Student: The target is a PemK/MazF family toxin from a type II toxin-antitoxin system of Bacillaceae.

Target sequence: MSSKHKRRGWLIKTEKILMDNDPDDTLNFAEWTWKKAHLRYKERDKYKDESVYFRGVYWTHLGYNVGREQDKHRPVVVVRTEKNSPVCAVVPLTTQRLNDDLWYHIDLDGFDNTALVEHFRVISKDRIDNQMRKRGKYAKVETEDMKKIKREIKRMYASGI

Starting minibinder, 83 residues: SAAEEEAVQALVDEFASILGGNGINDGAGSIEDLAEDFLMQSEDYSESNIQKVLSRLKSKLSSDIYNEFKAAYDKAAAKEAAQ

How does this design sit?

Tutor: All structures and outcomes here come from computed predictions, so real binding may differ. The binder's first helix lies against target Tyr53, Lys83 and Asn84, and the following loop meets target Tyr53, Tyr138 and Lys140. On its second helix, Asp33 and Asp37 pair with positive charges, while Met40 nestles among target Phe54, Met146, Lys147 and Lys150. Binder Glu43, Asp44 and Glu80 add further salt bridges.

Student: Binder Asp33 forms a salt bridge with target Arg55. What does Asp33→Ala do?

Tutor: It is predicted to weaken binding greatly, and no reliable complex emerges. Alanine cannot pair with arginine, which suggests this bridge is an anchor.

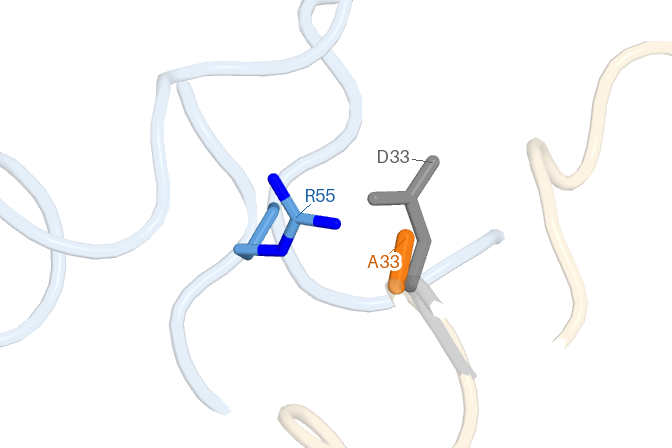
Asp33→Ala overlaid on the earlier pose beside target Arg55, with the old side chain gray, the new one orange and the target blue. These views use one predicted model apiece and draw its polar contacts as dashes; the description keeps to bonds found in a majority of the models.

Student: And Glu36→Asp, where the glutamate grazes target Thr143?

Tutor: Predicted binding is sharply reduced, and the binder's placement becomes uncertain. The charge is preserved, so reach may matter, though so faint a contact hardly explains the loss.

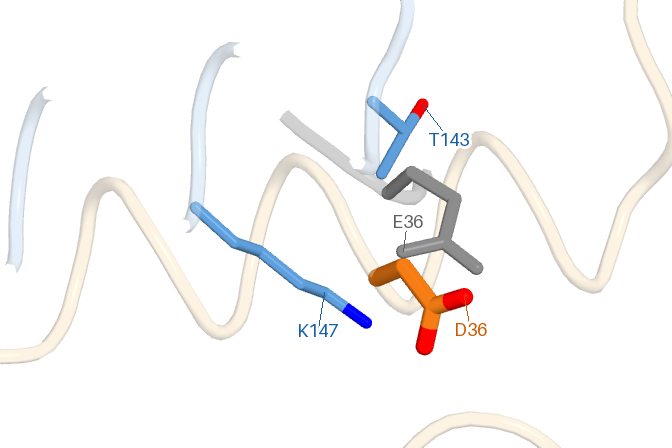
Glu36→Asp near target Thr143 and Lys147.

Student: What about Ala10→Asp with Asp26→Pro? Ala10 brushes target Glu82, and Asp26, in the loop, rests on target Tyr138.

Tutor: Predicted binding is improved, making this the incumbent, the best design so far and the base for further substitutions. Pro26 keeps the Tyr138 contact, binder Asn25 gains one with target Tyr53, and binder Glu14 stops packing against target Lys83. Asp10 sits near Glu82's like charge, so the loop change may be the helpful one, but neither is isolated.

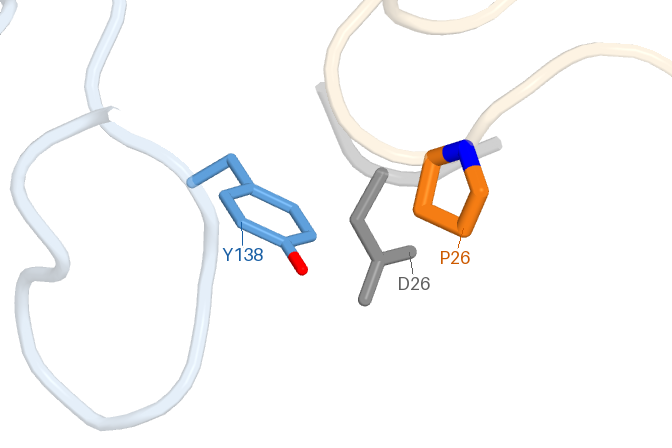
Asp26→Pro beside target Tyr138.

Student: Binder Glu14 hydrogen-bonds to the backbone of target Lys83. How does Glu14→Gln fare?

Tutor: It is predicted to weaken binding. Gln14 bonds to the backbone of target Thr81 instead, and binder Asn25 loses target Tyr53. That rearrangement may be a poor trade in this sequence.

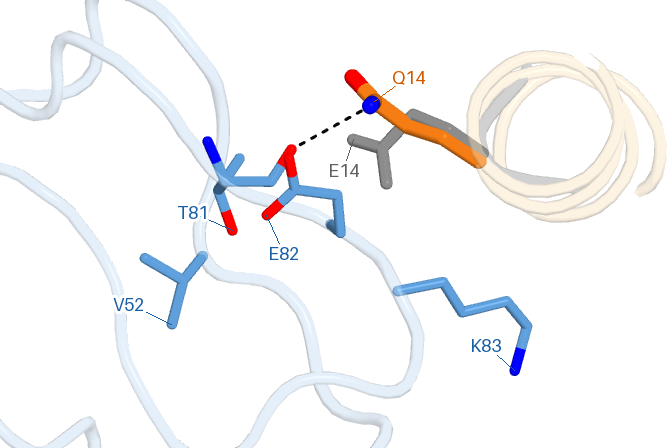
Glu14→Gln near target Thr81, Glu82 and Lys83.

Student: Take Ile18→Leu, Gly27→Lys and Glu36→Lys. Ile18 leans on target Tyr53, Gly27 skims target Tyr53, Gln131, Tyr138 and Lys140, and Glu36 now hydrogen-bonds to target Thr143.

Tutor: Predicted binding falls steeply, with no dependable pose. Added lysines probably suit this lysine-rich surface badly, although the blame cannot be divided.

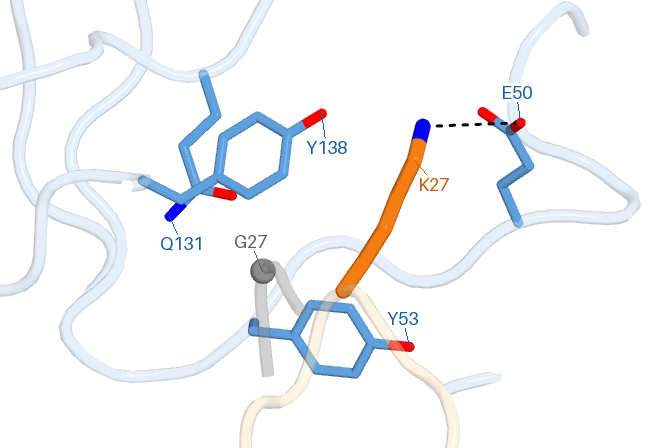
Gly27→Lys among target Glu50, Tyr53, Gln131 and Tyr138.

Student: And Gly27→Lys with Glu36→Asn, starting from those same contacts?

Tutor: This mutant is also predicted to weaken binding greatly, and its position is unresolved. Lysine may crowd the loop, or removing the acid at 36 may be costly.

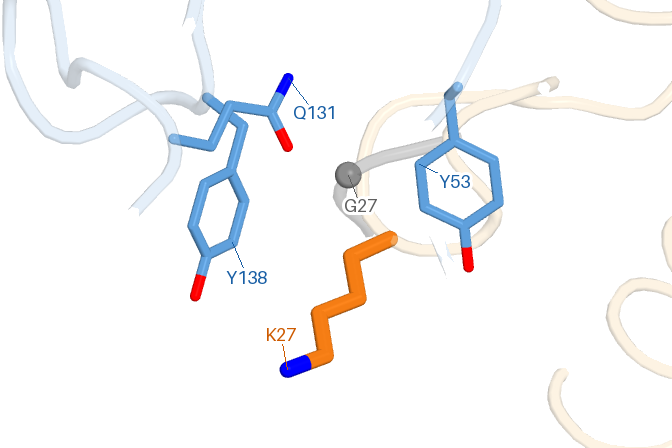
Gly27→Lys overlaid on the earlier pose, with target Tyr53, Gln131 and Tyr138.

Student: What of Asp13→Asn with Glu36→Asp? Asp13 now only grazes target Lys83 and Asn84, while Glu36 bonds to target Thr143.

Tutor: Predicted binding is reduced. Asn13 brushes Asn84, and Asp36 touches Thr143 without the hydrogen bond. A shorter reach is a plausible cause, consistent with Glu36→Asp alone.

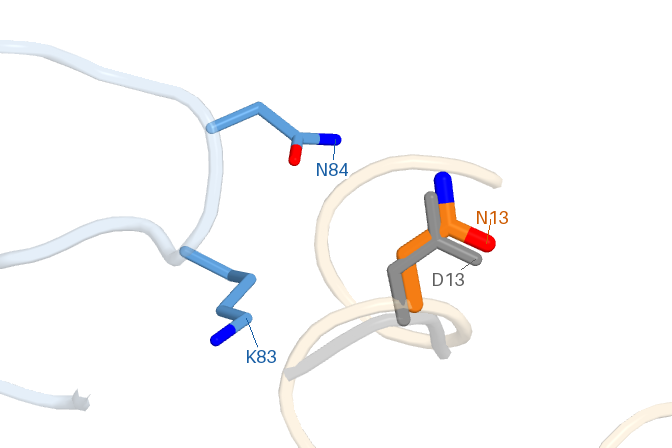
Asp13→Asn beside target Lys83 and Asn84.

Student: Binder Pro26 rests against target Tyr138. What happens with Pro26→Lys?

Tutor: It is predicted to strengthen binding and becomes the incumbent. Lys26 still lies against Tyr138, binder Glu14 gains packing with target Glu82, and binder Asn25 leaves target Tyr53. Lysine's long chain and positive tip may suit the aromatic ring better than proline or aspartate does.

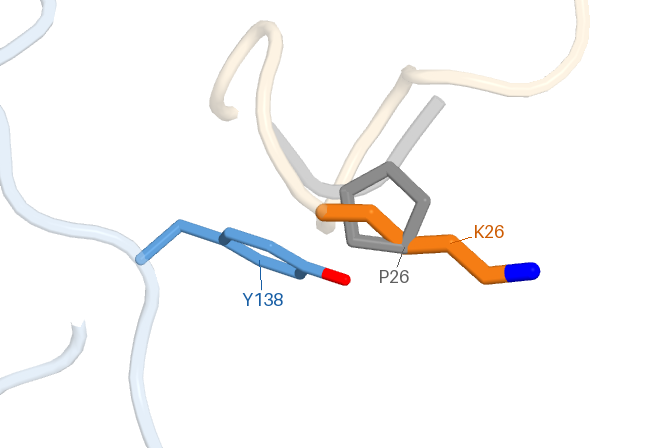
Pro26→Lys beside target Tyr138.

Student: Consider Asp10→Glu, Glu36→Asp and Asp37→Pro. Asp10 is near target Glu82, Glu36 bonds to target Thr143, and Asp37 touches target Phe54 while bridging target Arg55 and Lys140.

Tutor: Predicted binding is greatly reduced, leaving no trustworthy arrangement. Proline cannot make those bridges and may distort the helix, but Asp36 is also suspect.

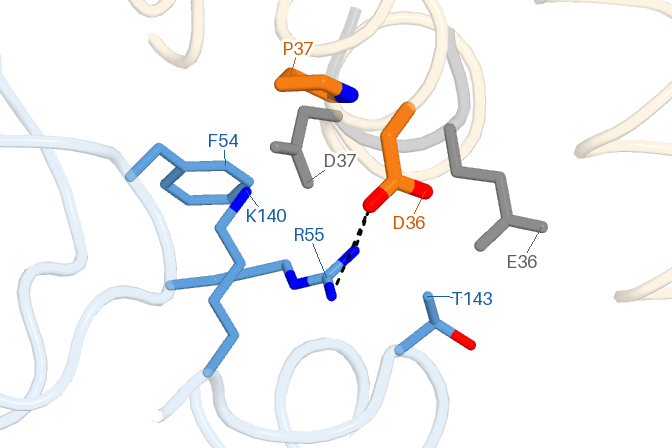
Asp37→Pro and Glu36→Asp with target Phe54, Arg55, Lys140 and Thr143.

Student: What about Asp10→Ala alone, removing the acid near target Glu82?

Tutor: It is predicted to weaken binding severely, and the binder finds no clear seat. The contacts do not explain this, since relieving repulsion would ordinarily help.

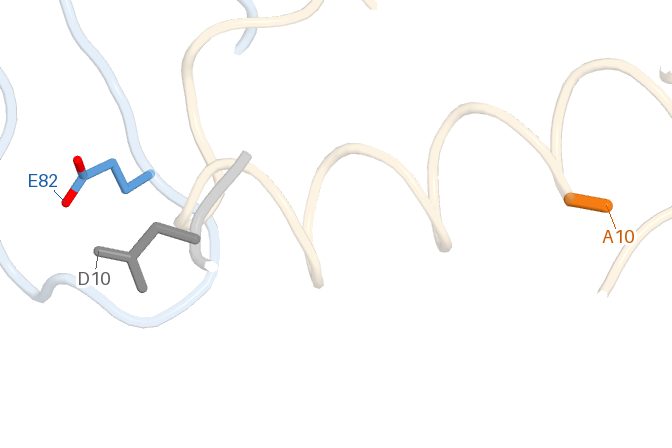
Asp10→Ala overlaid on the earlier pose beside target Glu82.

Student: And Asp10→His, Ala28→Tyr and Asp33→Trp? Asp10 neighbors target Glu82, Ala28 touches target Tyr53 and bonds through its backbone to target Lys140, and Asp33 pairs with target Arg55.

Tutor: Predicted binding drops heavily, with no credible pose. The Arg55 bridge is impossible for tryptophan, and the large rings probably lack room.

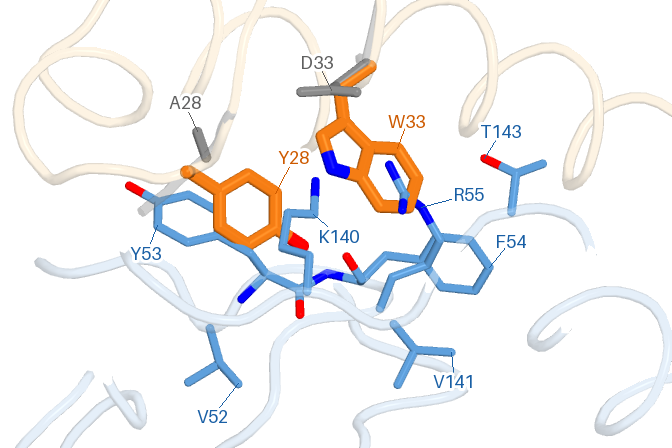
Ala28→Tyr and Asp33→Trp overlaid on the earlier pose near target Tyr53, Arg55 and Lys140.

Student: Binder Ser17, on the first helix, sits against target Lys83. How does Ser17→Tyr do?

Tutor: Predicted binding is much reduced. Tyr17 keeps that contact and binder Asn22 gains a backbone hydrogen bond to target Tyr53, but binder Glu14 loses its packing with target Glu82, and binder Glu80 its bridge to target Lys147. The bulky ring may shift the whole binder.

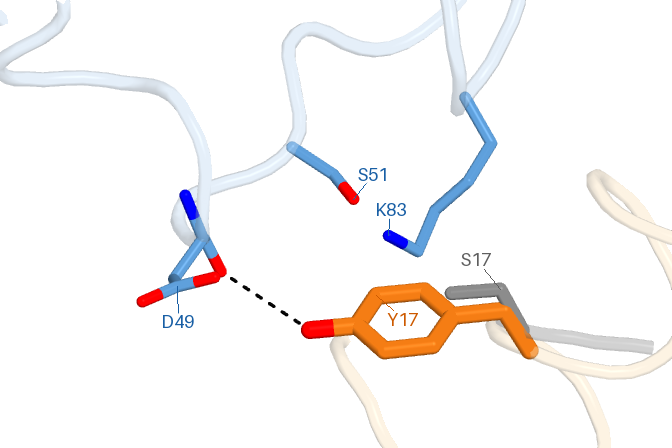
Ser17→Tyr near target Asp49, Ser51 and Lys83.

Student: What does Ala28→Ser do, where alanine meets target Tyr53 and Lys140?

Tutor: It is predicted to weaken binding greatly. Ser28 keeps both contacts, yet binder Lys26 comes off target Tyr138. Perhaps the polar hydroxyl unsettles the loop, though the local contacts reveal little.

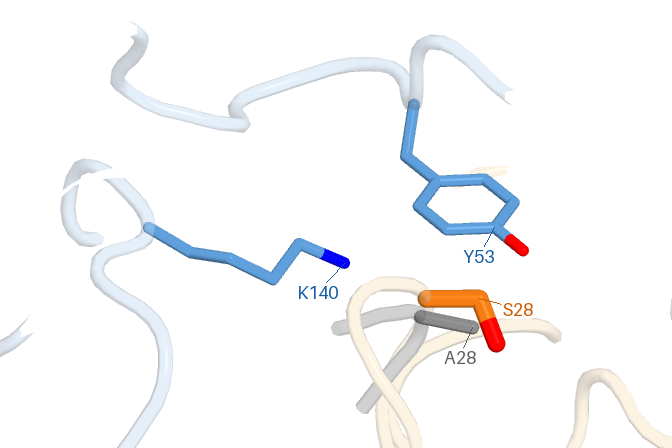
Ala28→Ser with target Tyr53 and Lys140.

Student: How about Gly23→Tyr with Glu36→Lys? Gly23, in the loop, skims target Tyr53, and Glu36 bonds to target Thr143.

Tutor: Predicted binding is sharply reduced, and the docking is uncertain. The loop may need glycine's flexibility, and Lys36 brings positive charge toward an already positive patch.

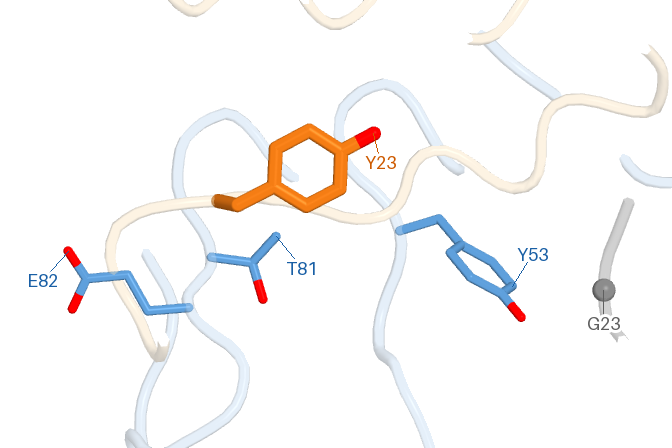
Gly23→Tyr overlaid on the earlier pose near target Tyr53, Thr81 and Glu82.

Student: Take Lys26→Gly, Gly27→Ala and Glu43→Ile. Lys26 lies on target Tyr138, Gly27's backbone now bonds to target Gln131, and Glu43 bridges to target Lys150.

Tutor: Together they are predicted to weaken binding greatly, with no reliable complex. Lost ring packing, a crowded loop and a missing salt bridge could each contribute.

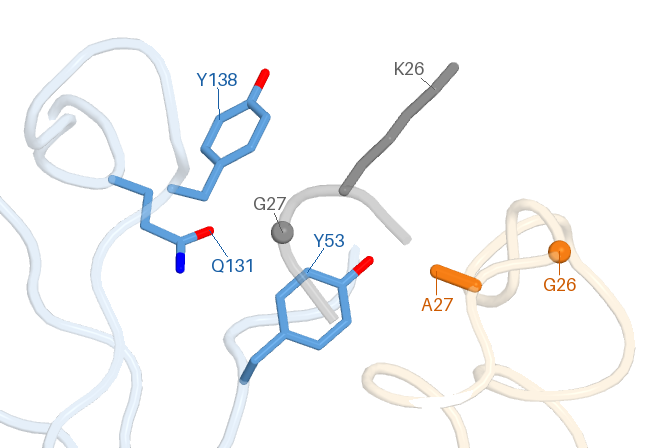
Gly27→Ala and Lys26→Gly overlaid on the earlier pose, with target Tyr53, Gln131 and Tyr138.

Student: And Asp10→Ala, Met40→Leu and Ser62→Pro? Asp10 is near target Glu82, Met40 contacts target Phe54, Thr143, Met146, Lys147 and Lys150, and Ser62 has no lasting target contact.

Tutor: Predicted binding is far weaker. Leu40 retains only Phe54 packing and a backbone bond to Lys150, while Ala10 and Pro62 hold no steady contact. Binder Asp44 gains a bridge to Lys150, but the loop loses its packing with target Tyr138 and its bond to target Gln131. Branched leucine probably fills the site less well, although Asp10→Ala is damaging by itself here.

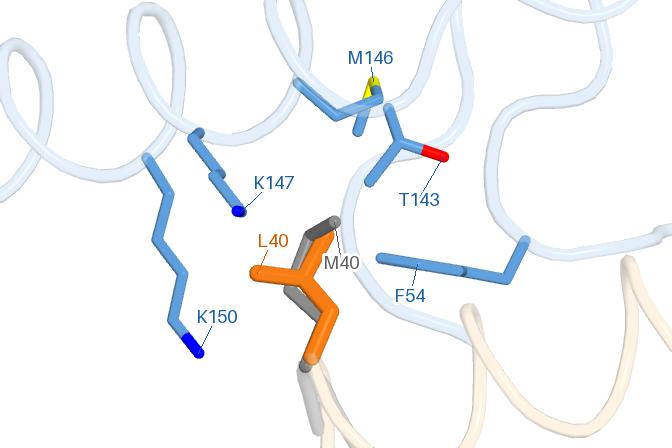
Met40→Leu among target Phe54, Thr143, Met146, Lys147 and Lys150.

Student: What about Asp10→Ala, Glu14→Gln and Tyr45→Met? Both acids adjoin target Glu82, Glu14 also bonds to target Lys83's backbone, and Tyr45, in a loop, has no lasting target contact.

Tutor: Predicted binding is improved, and this mutant becomes the incumbent. Ala10 packs against Glu82, Gln14 bonds to target Thr81's backbone, and Met45 makes no steady contact. Binder Glu36 loses its hydrogen bond to target Thr143, and binder Met40 its packing with target Lys150. Removing both acids may ease repulsion from Glu82. Yet each substitution hurts alone in an earlier incumbent, so the gain seems to depend on the combination, possibly including Met45.

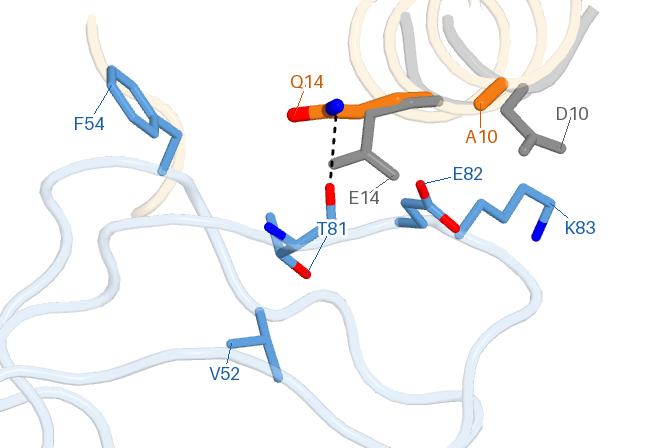
Glu14→Gln and Asp10→Ala near target Thr81, Glu82 and Lys83.

Student: And Ala28→Met with Asp33→Leu? Ala28 still meets target Tyr53 and Lys140, and Asp33 pairs with target Arg55.

Tutor: The pair is predicted to weaken binding greatly, and no convincing pose remains. Leucine cannot replace the salt bridge, and methionine may overfill alanine's place.

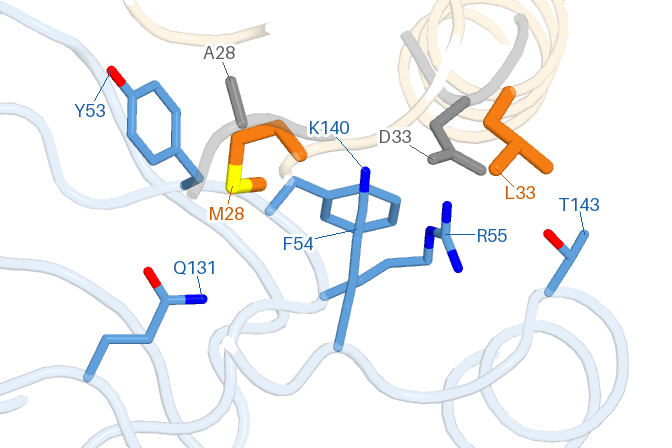
Ala28→Met and Asp33→Leu near target Tyr53, Phe54, Arg55 and Lys140.

Student: Which design is best overall?

Tutor: The one differing from the start by Glu14→Gln, Asp26→Lys and Tyr45→Met, with alanine again at position 10. Its predicted binding is greatly improved over the start, and its interface is modelled with confidence.

Its sequence: SAAEEEAVQALVDQFASILGGNGINKGAGSIEDLAEDFLMQSEDMSESNIQKVLSRLKSKLSSDIYNEFKAAYDKAAAKEAAQ

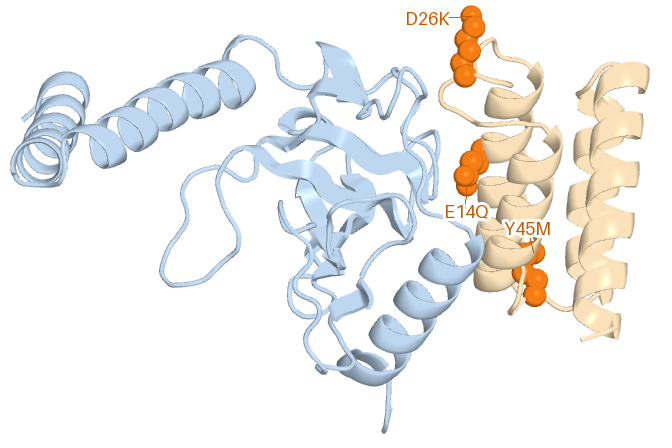
The whole final complex, with the target pale blue, the binder pale orange and side chains that differ from the start as orange spheres.

Student: So what does this target want from a binder?

Tutor: The predictions favor acids facing its positive surface: binder Asp33 and Asp37 at target Arg55, with Asp37 also reaching Lys140, and binder Glu43, Asp44 and Glu80 along target Lys147, Lys150 and Lys154. They favor glutamate's length at binder position 36, beside target Thr143, and probably flexible methionine at 40, against target Phe54 and Met146.

In the binder's loop, they prefer lysine at 26 on target Tyr138, with small Gly27 and Ala28 offering backbone bonds to target Gln131 and Lys140, although Gly27 is never changed alone. On the first helix, they favor a small residue at 17, and neutral Ala10 and Gln14 only as a set with Met45. They disfavor removing the acid at 33, shortening the one at 36, placing a large ring at 17, and adding even a hydroxyl at 28.